Client: One feature of this target stands out to me: an arginine on a loop, close to a strand tyrosine. The target is a DUF1631 family protein from Gammaproteobacteria, and the sequence may be only one domain of it. The binder is a minibinder of 71 residues.
Target sequence: MSANDSPAGPEEAVFVALQAKRGLETGEVLDRPVMFGELVHYLQGTAVVDEGRIQEQLNTNLDLRRQFNQLLSQVRVASAPQQAQAASDEPLNQRETRAFSVRFTRSRANTEQMYVLLTLHRESGLDDGHEPVLLVSKADKIGRLCFPAIKDHTSQLLFLAGDDKLSLVRDPDAELSLL
Starting binder sequence: NEEEEPSSLFDRIDANIEFMEKLRKENGGISDEKFKELQEIYIEFHNKNPGLSDEEMYSFIEREYRKLASQ

Co-folded model of the target and the binder:
């Protein structure tokens, strides 16, 4: 442990290099460690983040998952808890909270497509122009839905009905976190 | 009267989906596999470009249809 005041930038660079070195030493080119900045970008909905690698490590690395959950609890605006007392494993058609709601509706033109409508309530404190992220979590699975900028308190996404992200967000055992 | 904005938005999305069906019908058709690919291309484009006009979206859909039909 250093007794002097090292600049935070050099210490962070050393931390990043050590994580990269561990990835190289294991011989797994695709398994480089997920860095703290990548978790921040993932929660911000950044498209340039390697989503698959981040999600895989969040599902298999308990220390990383704990770090992620601490960050999530600090930055999320609202959440929809698991519906553990639901008697059915049927996919949900909606979730309603004081801060937001999400609704799932099949297209009339093609029932293999489904709309996801996010509505922000006043209690969210979020305004038009915000690009919300809906983080979806179960014990062993993480996903995110990155919505376009809010207009008239709503935003929407379109999915094929069999899409894995859609199945996850509709799962009553999943917790939703609004960012 | 006072139709909610979400239902109007869904009507416009449904019109785009119907346009894809119309193109398929009027142009001799494409395989089910290629049509599913078109739907996936549309979904991704729609989600990334929420501010496009109807004309811009129809042009995109038609262009992508022609690409798939020419393969």
How does the binder meet that arginine?

Consultant: The arginine is R108 and the tyrosine is Y115. In the starting model, the binder's first helix places D11 and D14 in salt bridges with the target's R108, while F10 and I13 lie against Y115. The second helix covers a greasier strand, L157 to L160. All of this, poses and outcomes alike, is computer prediction; no assay stands behind it.

Client: Take the second helix first. Y42 rests against the target's L158. Were the binder to carry Y42->V, how would it fare against the target relative to the template?

Consultant: Likely worse, by prediction, so the template stays as it is. The model settles on no reliable pose for V42, so its contacts can't be read. Valine is much smaller than tyrosine and has no ring, so my inference is that it covers L158 less well.

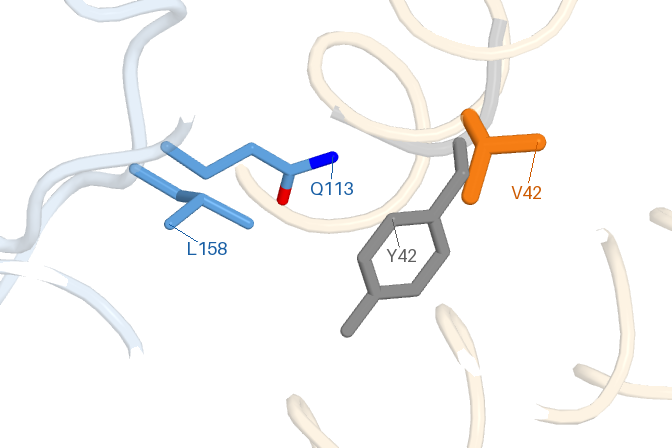
Close-up of Y42->V, with the old side chain in gray, the new one in orange and the target's Q113 and L158 in blue. In every panel, a dashed line is a polar contact in that particular model; only those that persist from model to model count as bonds in the text.

Client: The next candidate is E5->K/E40->D. E5, on helix 1, has no lasting contact with the target, while E40, on helix 2, lies against the target's L160. Statement: this pair would impair recognition of the target. True?

Consultant: True, predicted recognition is impaired, and the template is kept. Again no trustworthy pose emerges. One replacement reverses a charge and the other shortens an acid beside L160. Either could be responsible, and the pair can't tell us which.

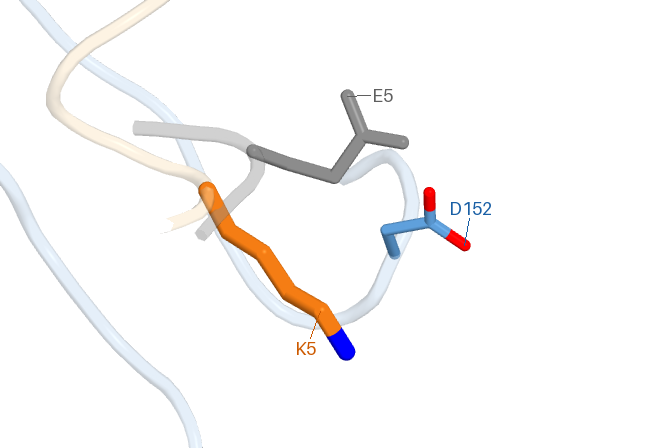
Close-up of E5->K, with the target's D152 drawn.

Client: Now F10->W/I43->L. F10 touches the target's Y115 and its backbone hydrogen-bonds to that residue. I43 sits in the middle of helix 2's contact, against Q113, L158, F159 and L160. What is the net effect on binding when the template is altered this way?

Consultant: A net loss in predicted binding, so the template doesn't change. There is no dependable pose to read. Tryptophan is bulkier than phenylalanine, and leucine is the same size as isoleucine but branches differently. I infer that a snug site could object to either, but the two changes aren't separated.

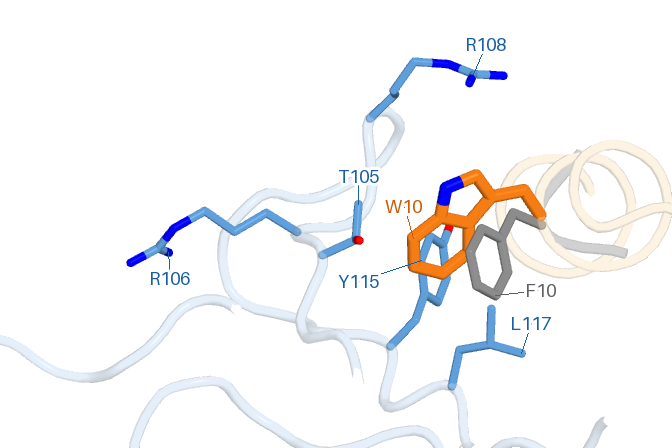
Close-up of F10->W, laid onto the earlier design's pose, near the target's R108, Y115 and L117.

Client: Keep I43->L but pair it with a gentler change at the other position: F10->Y/I43->L. The old residues have the same contacts as before. Is this likely to make the binder stickier toward the target?

Consultant: No, likely less sticky in the prediction, and the template stands. The pose is again unreliable. Tyrosine keeps the ring and adds a polar hydroxyl, which may suit this spot poorly. I43->L is common to both candidates, though, so it may be the culprit instead.

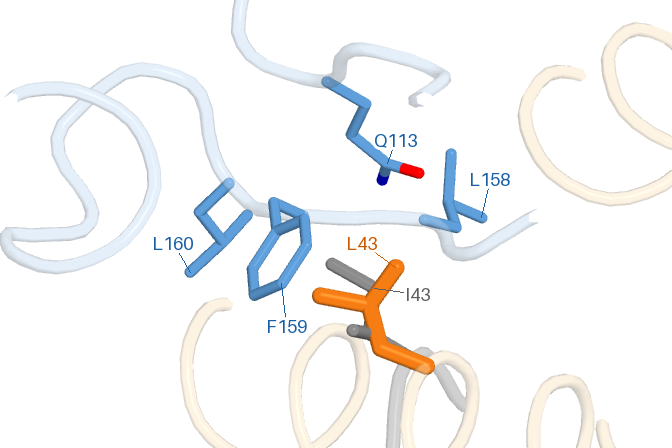
Close-up of I43->L, with the target's Q113, L158, F159 and L160.

Client: Back to the arginine. D14 forms a salt bridge with the target's R108, hydrogen-bonds to S107 and Y115, and touches A109. Could D14->E cost the binder some of its grip on the target?

Consultant: No, the predicted grip tightens, and D14->E joins the template. E14 keeps the hydrogen bonds to S107 and Y115 and adds hydrogen bonds to the backbone of R108 and A109. It also lies against S107, R108 and Y115. Elsewhere, K36 now touches L160, while F10 loses its backbone bond to Y115. The likely reason is that glutamate keeps the negative charge on a longer side chain, giving it more reach along this loop.

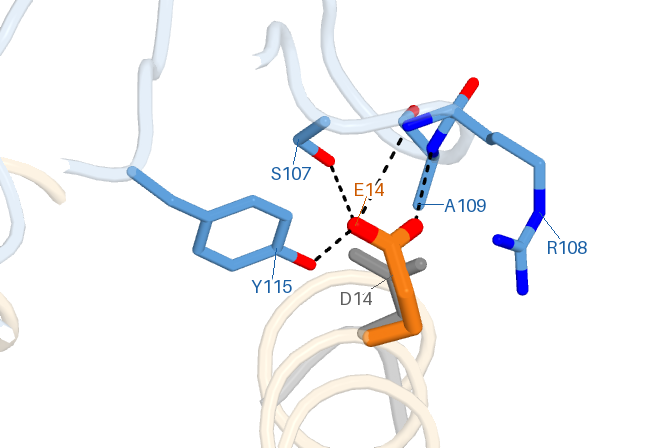
Close-up of D14->E beside the target's S107, R108, A109 and Y115.

Client: Next, E3->I/F35->N. E3 has no steady contact, and F35, on helix 2, only grazes the target's N110. In the computational model, does this pair tighten or loosen the complex?

Consultant: It loosens the modelled complex, so the template is unchanged. Neither I3 nor N35 makes a steady contact with the target. The contacts lost are too slight to explain the result, and the pair doesn't show which replacement matters.

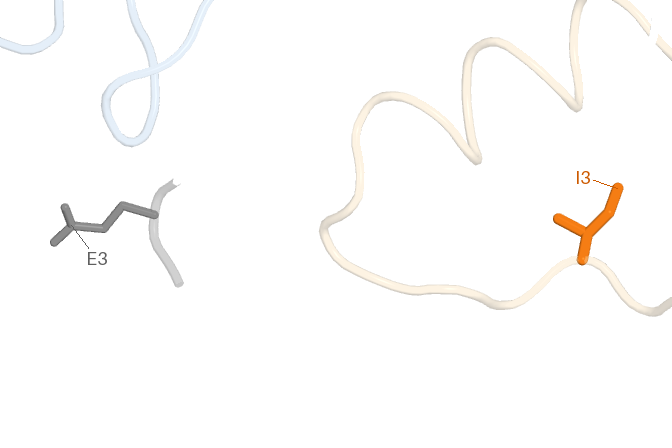
Close-up of E3->I, with the old binder laid onto the new pose and no target residue near enough to draw.

Client: E5 comes up again, this time alone, and it still has no steady contact. Were the binder to carry E5->T, how would it fare against the target relative to the template?

Consultant: Likely worse, by prediction, and the template is retained. T5 touches nothing steadily either. The one recorded difference is that K36, far along the chain, loses its contact with L160. That hardly accounts for the drop, so I would call this one unexplained.

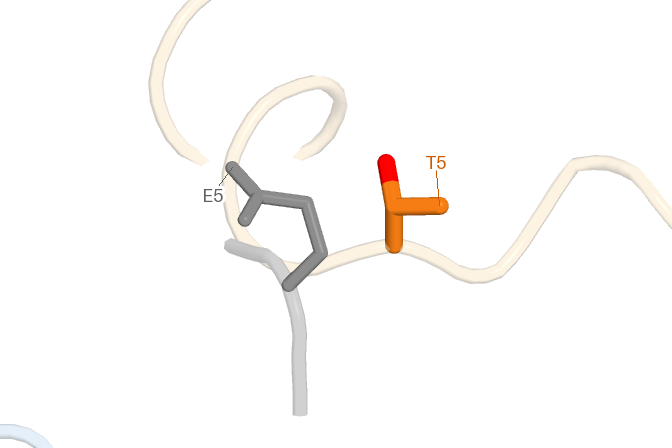
Close-up of E5->T, with the old binder laid onto the new pose and no target residue near enough to draw.

Client: Then E4->L/I13->S. E4 makes no steady contact, while I13 lies against the target's Y115. Statement: this pair would impair recognition of the target. True?

Consultant: Not true; predicted recognition improves by a large margin, and both replacements enter the template. S13 still touches Y115 and now hydrogen-bonds to both Y115 and Q156. E14 also gains a backbone hydrogen bond to Y115. L4 has no steady contact. I infer that a small polar side chain suits this polar pair better than a greasy one. Still, the replacements came together, so S13 can't be given all the credit.

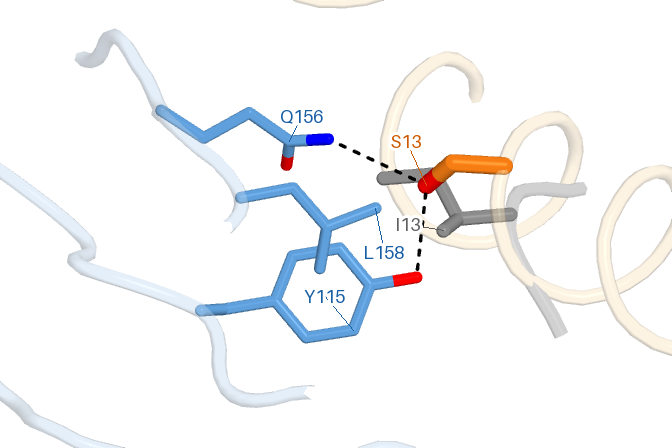
Close-up of I13->S, with the target's Y115, Q156 and L158.

Client: At the far end of helix 2, N47 touches the target's L157 and hydrogen-bonds to the backbone of L158. P50, on the loop after it, touches P148. What is the net effect on binding when the template is altered to N47->M/P50->Q?

Consultant: A net loss in predicted binding, so neither is carried forward. M47 touches P148 and L157, and Q50 still touches P148. What disappears is the hydrogen bond to L158. Methionine offers grease but can't replace that bond, which is the likeliest reason, though a contribution from P50->Q can't be excluded.

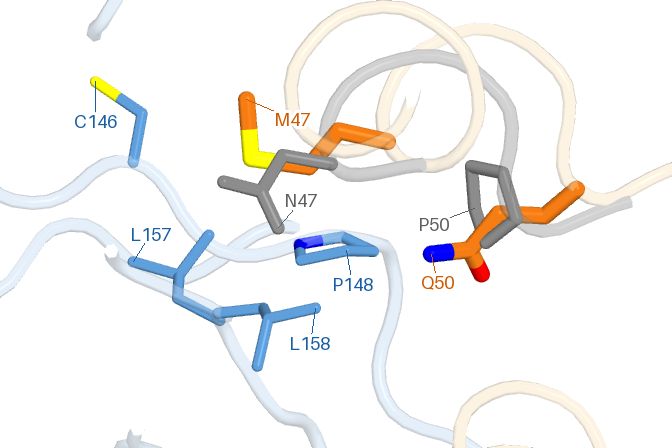
Close-up of N47->M/P50->Q, with the target's C146, P148, L157 and L158.

Client: What about E14->F/I17->S? E14 now bonds with S107, Y115 and the backbone of R108 and A109. I17, one turn along the helix, touches A109, N110 and Q113. Is the pair likely to make the binder stickier toward the target?

Consultant: No, likely far less sticky in the prediction, and the template holds. The model finds no reliable pose. Phenylalanine has neither the charge nor the hydrogen-bonding groups of glutamate, and serine gives up most of isoleucine's greasy surface. Both losses plausibly hurt, in shares we can't assign.

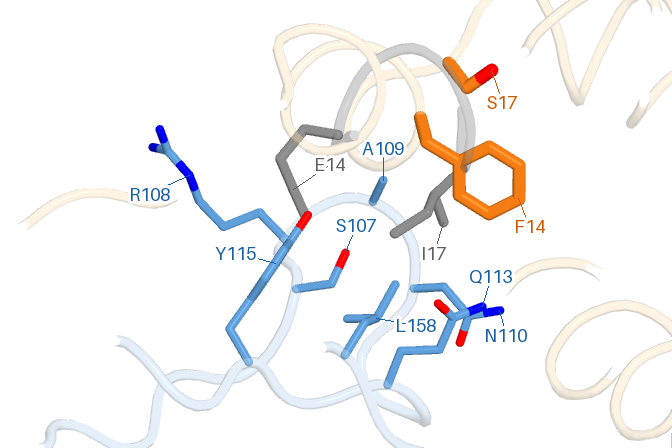
Close-up of E14->F/I17->S, laid onto the earlier design's pose, near the target's S107, R108, A109, Q113 and Y115.

Client: Now P6->N/G51->Q. P6, near the start of helix 1, touches the target's T154. G51, on the loop, touches nothing steadily. Could this cost the binder some of its grip on the target?

Consultant: No, the predicted grip tightens, and both replacements join the template. N6 hydrogen-bonds to T154 and touches D152 as well as T154. Q51 makes no steady contact. Asparagine's polar side chain can form a hydrogen bond that proline's can't, so N6 is the likelier source of the gain, although the two weren't tried apart.

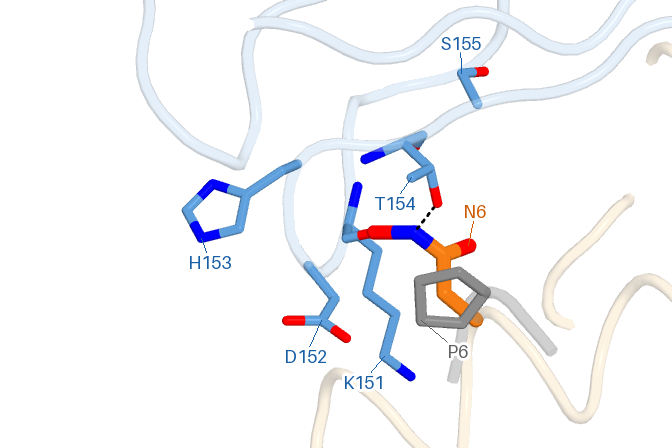
Close-up of P6->N, with the target's K151, D152, H153, T154 and S155.

Client: E14->H/I43->L returns to two familiar positions. E14 has its bonds around S107 to Y115, and I43 its contacts with Q113, L158, F159 and L160. Does this tighten or loosen the modelled complex?

Consultant: It loosens the modelled complex severely, so the template stays put. No dependable pose is found. Histidine lacks glutamate's firm negative charge, which probably matters next to R108. I43->L may add to the damage.

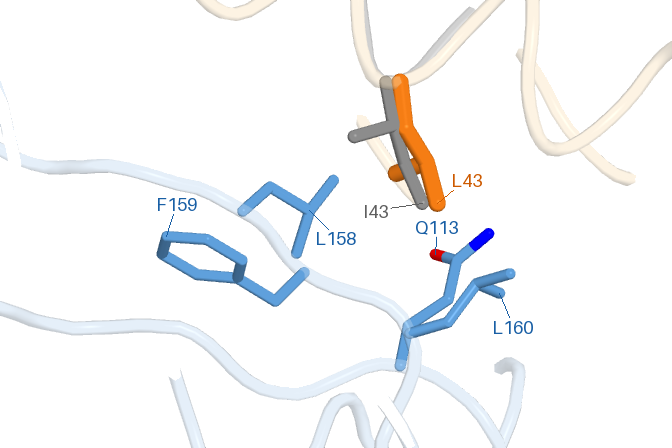
Close-up of I43->L in the E14->H/I43->L candidate, with the target's Q113, L158, F159 and L160.

Client: F10 now, without a partner. It still lies against the target's Y115. Were the binder to carry F10->I, how would it fare against the target relative to the template?

Consultant: Likely worse, by prediction, so F10 remains. I10 touches both Y115 and L117, yet S13 loses its hydrogen bond to Y115. Losing the aromatic ring beside a tyrosine is a plausible reason. It can't be a complete rule for this position, since the tyrosine and tryptophan candidates kept a ring and still fell short, albeit alongside I43->L.

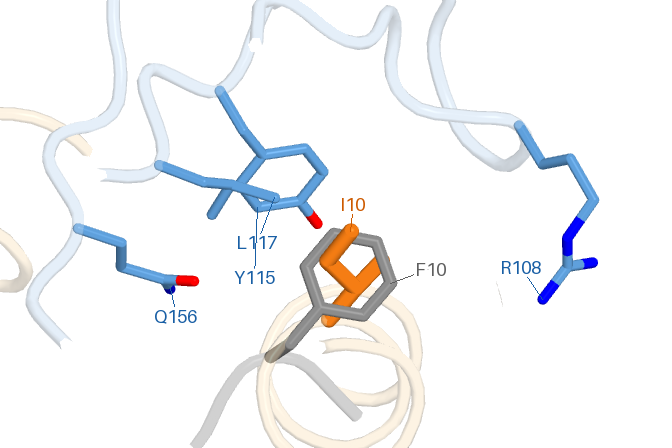
Close-up of F10->I, with the target's R108, Y115, L117 and Q156.

Client: Suppose E3->I accompanies it: E3->I/F10->I. E3 still has no steady contact, and F10 touches Y115. Statement: this would impair recognition of the target. True?

Consultant: True, predicted recognition is impaired, and the template is kept. I3 makes no steady contact, while I10 again touches Y115 and L117. H46 gains a contact with Q156, but S13 once more loses its bond to Y115. The result matches F10->I alone in direction, so E3->I offers no visible rescue.

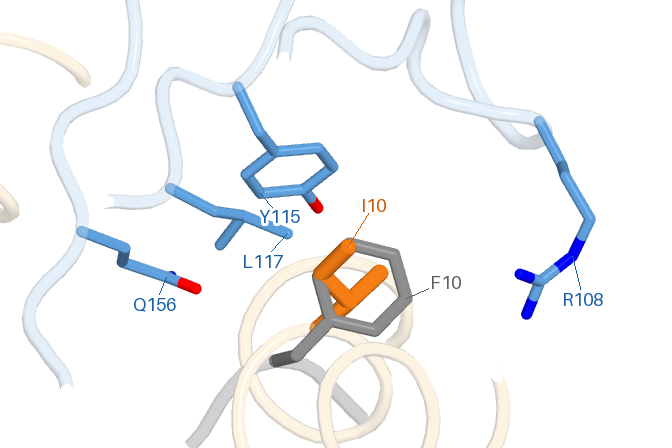
Close-up of F10->I in the E3->I/F10->I candidate, with the target's R108, Y115, L117 and Q156.

Client: And E3->I/F35->Y? E3 is free of steady contacts, and F35 just brushes N110. What is the net effect on binding?

Consultant: No net effect is predicted, so the template is left alone. Y35 brushes N110 as F35 did. L4 now touches T154 and E5 hydrogen-bonds to T105, while S13 loses its bond to Y115. These gains and that loss may roughly cancel.

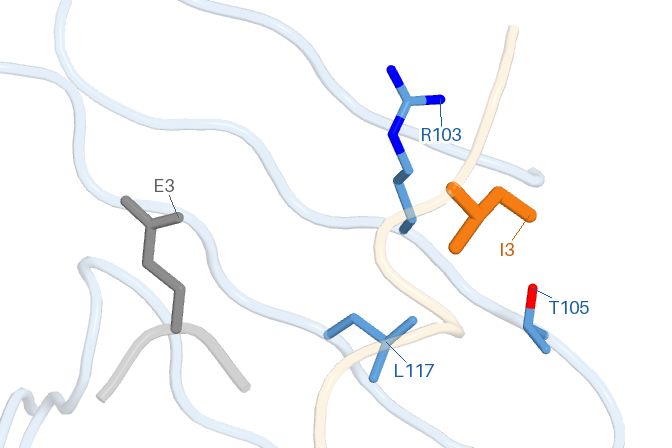
Close-up of E3->I, with the old binder laid onto the new pose and the target's R103, T105 and L117 drawn.

Client: Which design comes out on top, then?

Consultant: The template as it now stands, with E4->L, P6->N, I13->S, D14->E and G51->Q. It is predicted to bind far better than the starting design, and its modelled interface is confident.
Final binder sequence: NEELENSSLFDRSEANIEFMEKLRKENGGISDEKFKELQEIYIEFHNKNPQLSDEEMYSFIEREYRKLASQ

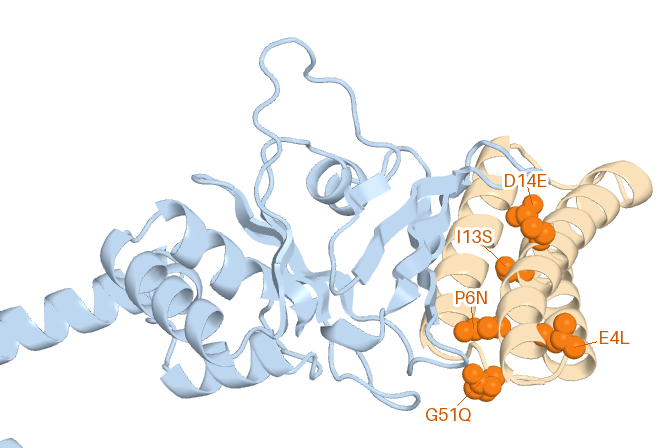
The whole final complex, with the target in pale blue, the binder in pale orange and the side chains that differ from the start as orange spheres.

Client: What does this target want from a binder?

Consultant: The predictions favor two helices with different jobs. On the first, position 14 wants a long, negatively charged side chain for the S107 to Y115 stretch; glutamate beats aspartate there, and the candidates with phenylalanine or histidine fall far behind. Position 13 favors a small polar residue between Y115 and Q156, and position 6 one that can hydrogen-bond to T154, though each gain came with a second replacement. Position 10 favors phenylalanine over every alternative tried, with only isoleucine tested alone. Position 17 probably wants to stay greasy.

On the second helix, Y42 should keep its large ring over L158, and N47 its hydrogen bond to that residue's backbone. I43 is best left alone, as leucine appears only in losing pairs, and E40 carries a similar but weaker caution. Avoid trading polar contacts for bulk or grease around R108 and L158. Leave E5 in place too, even though its contacts don't explain why.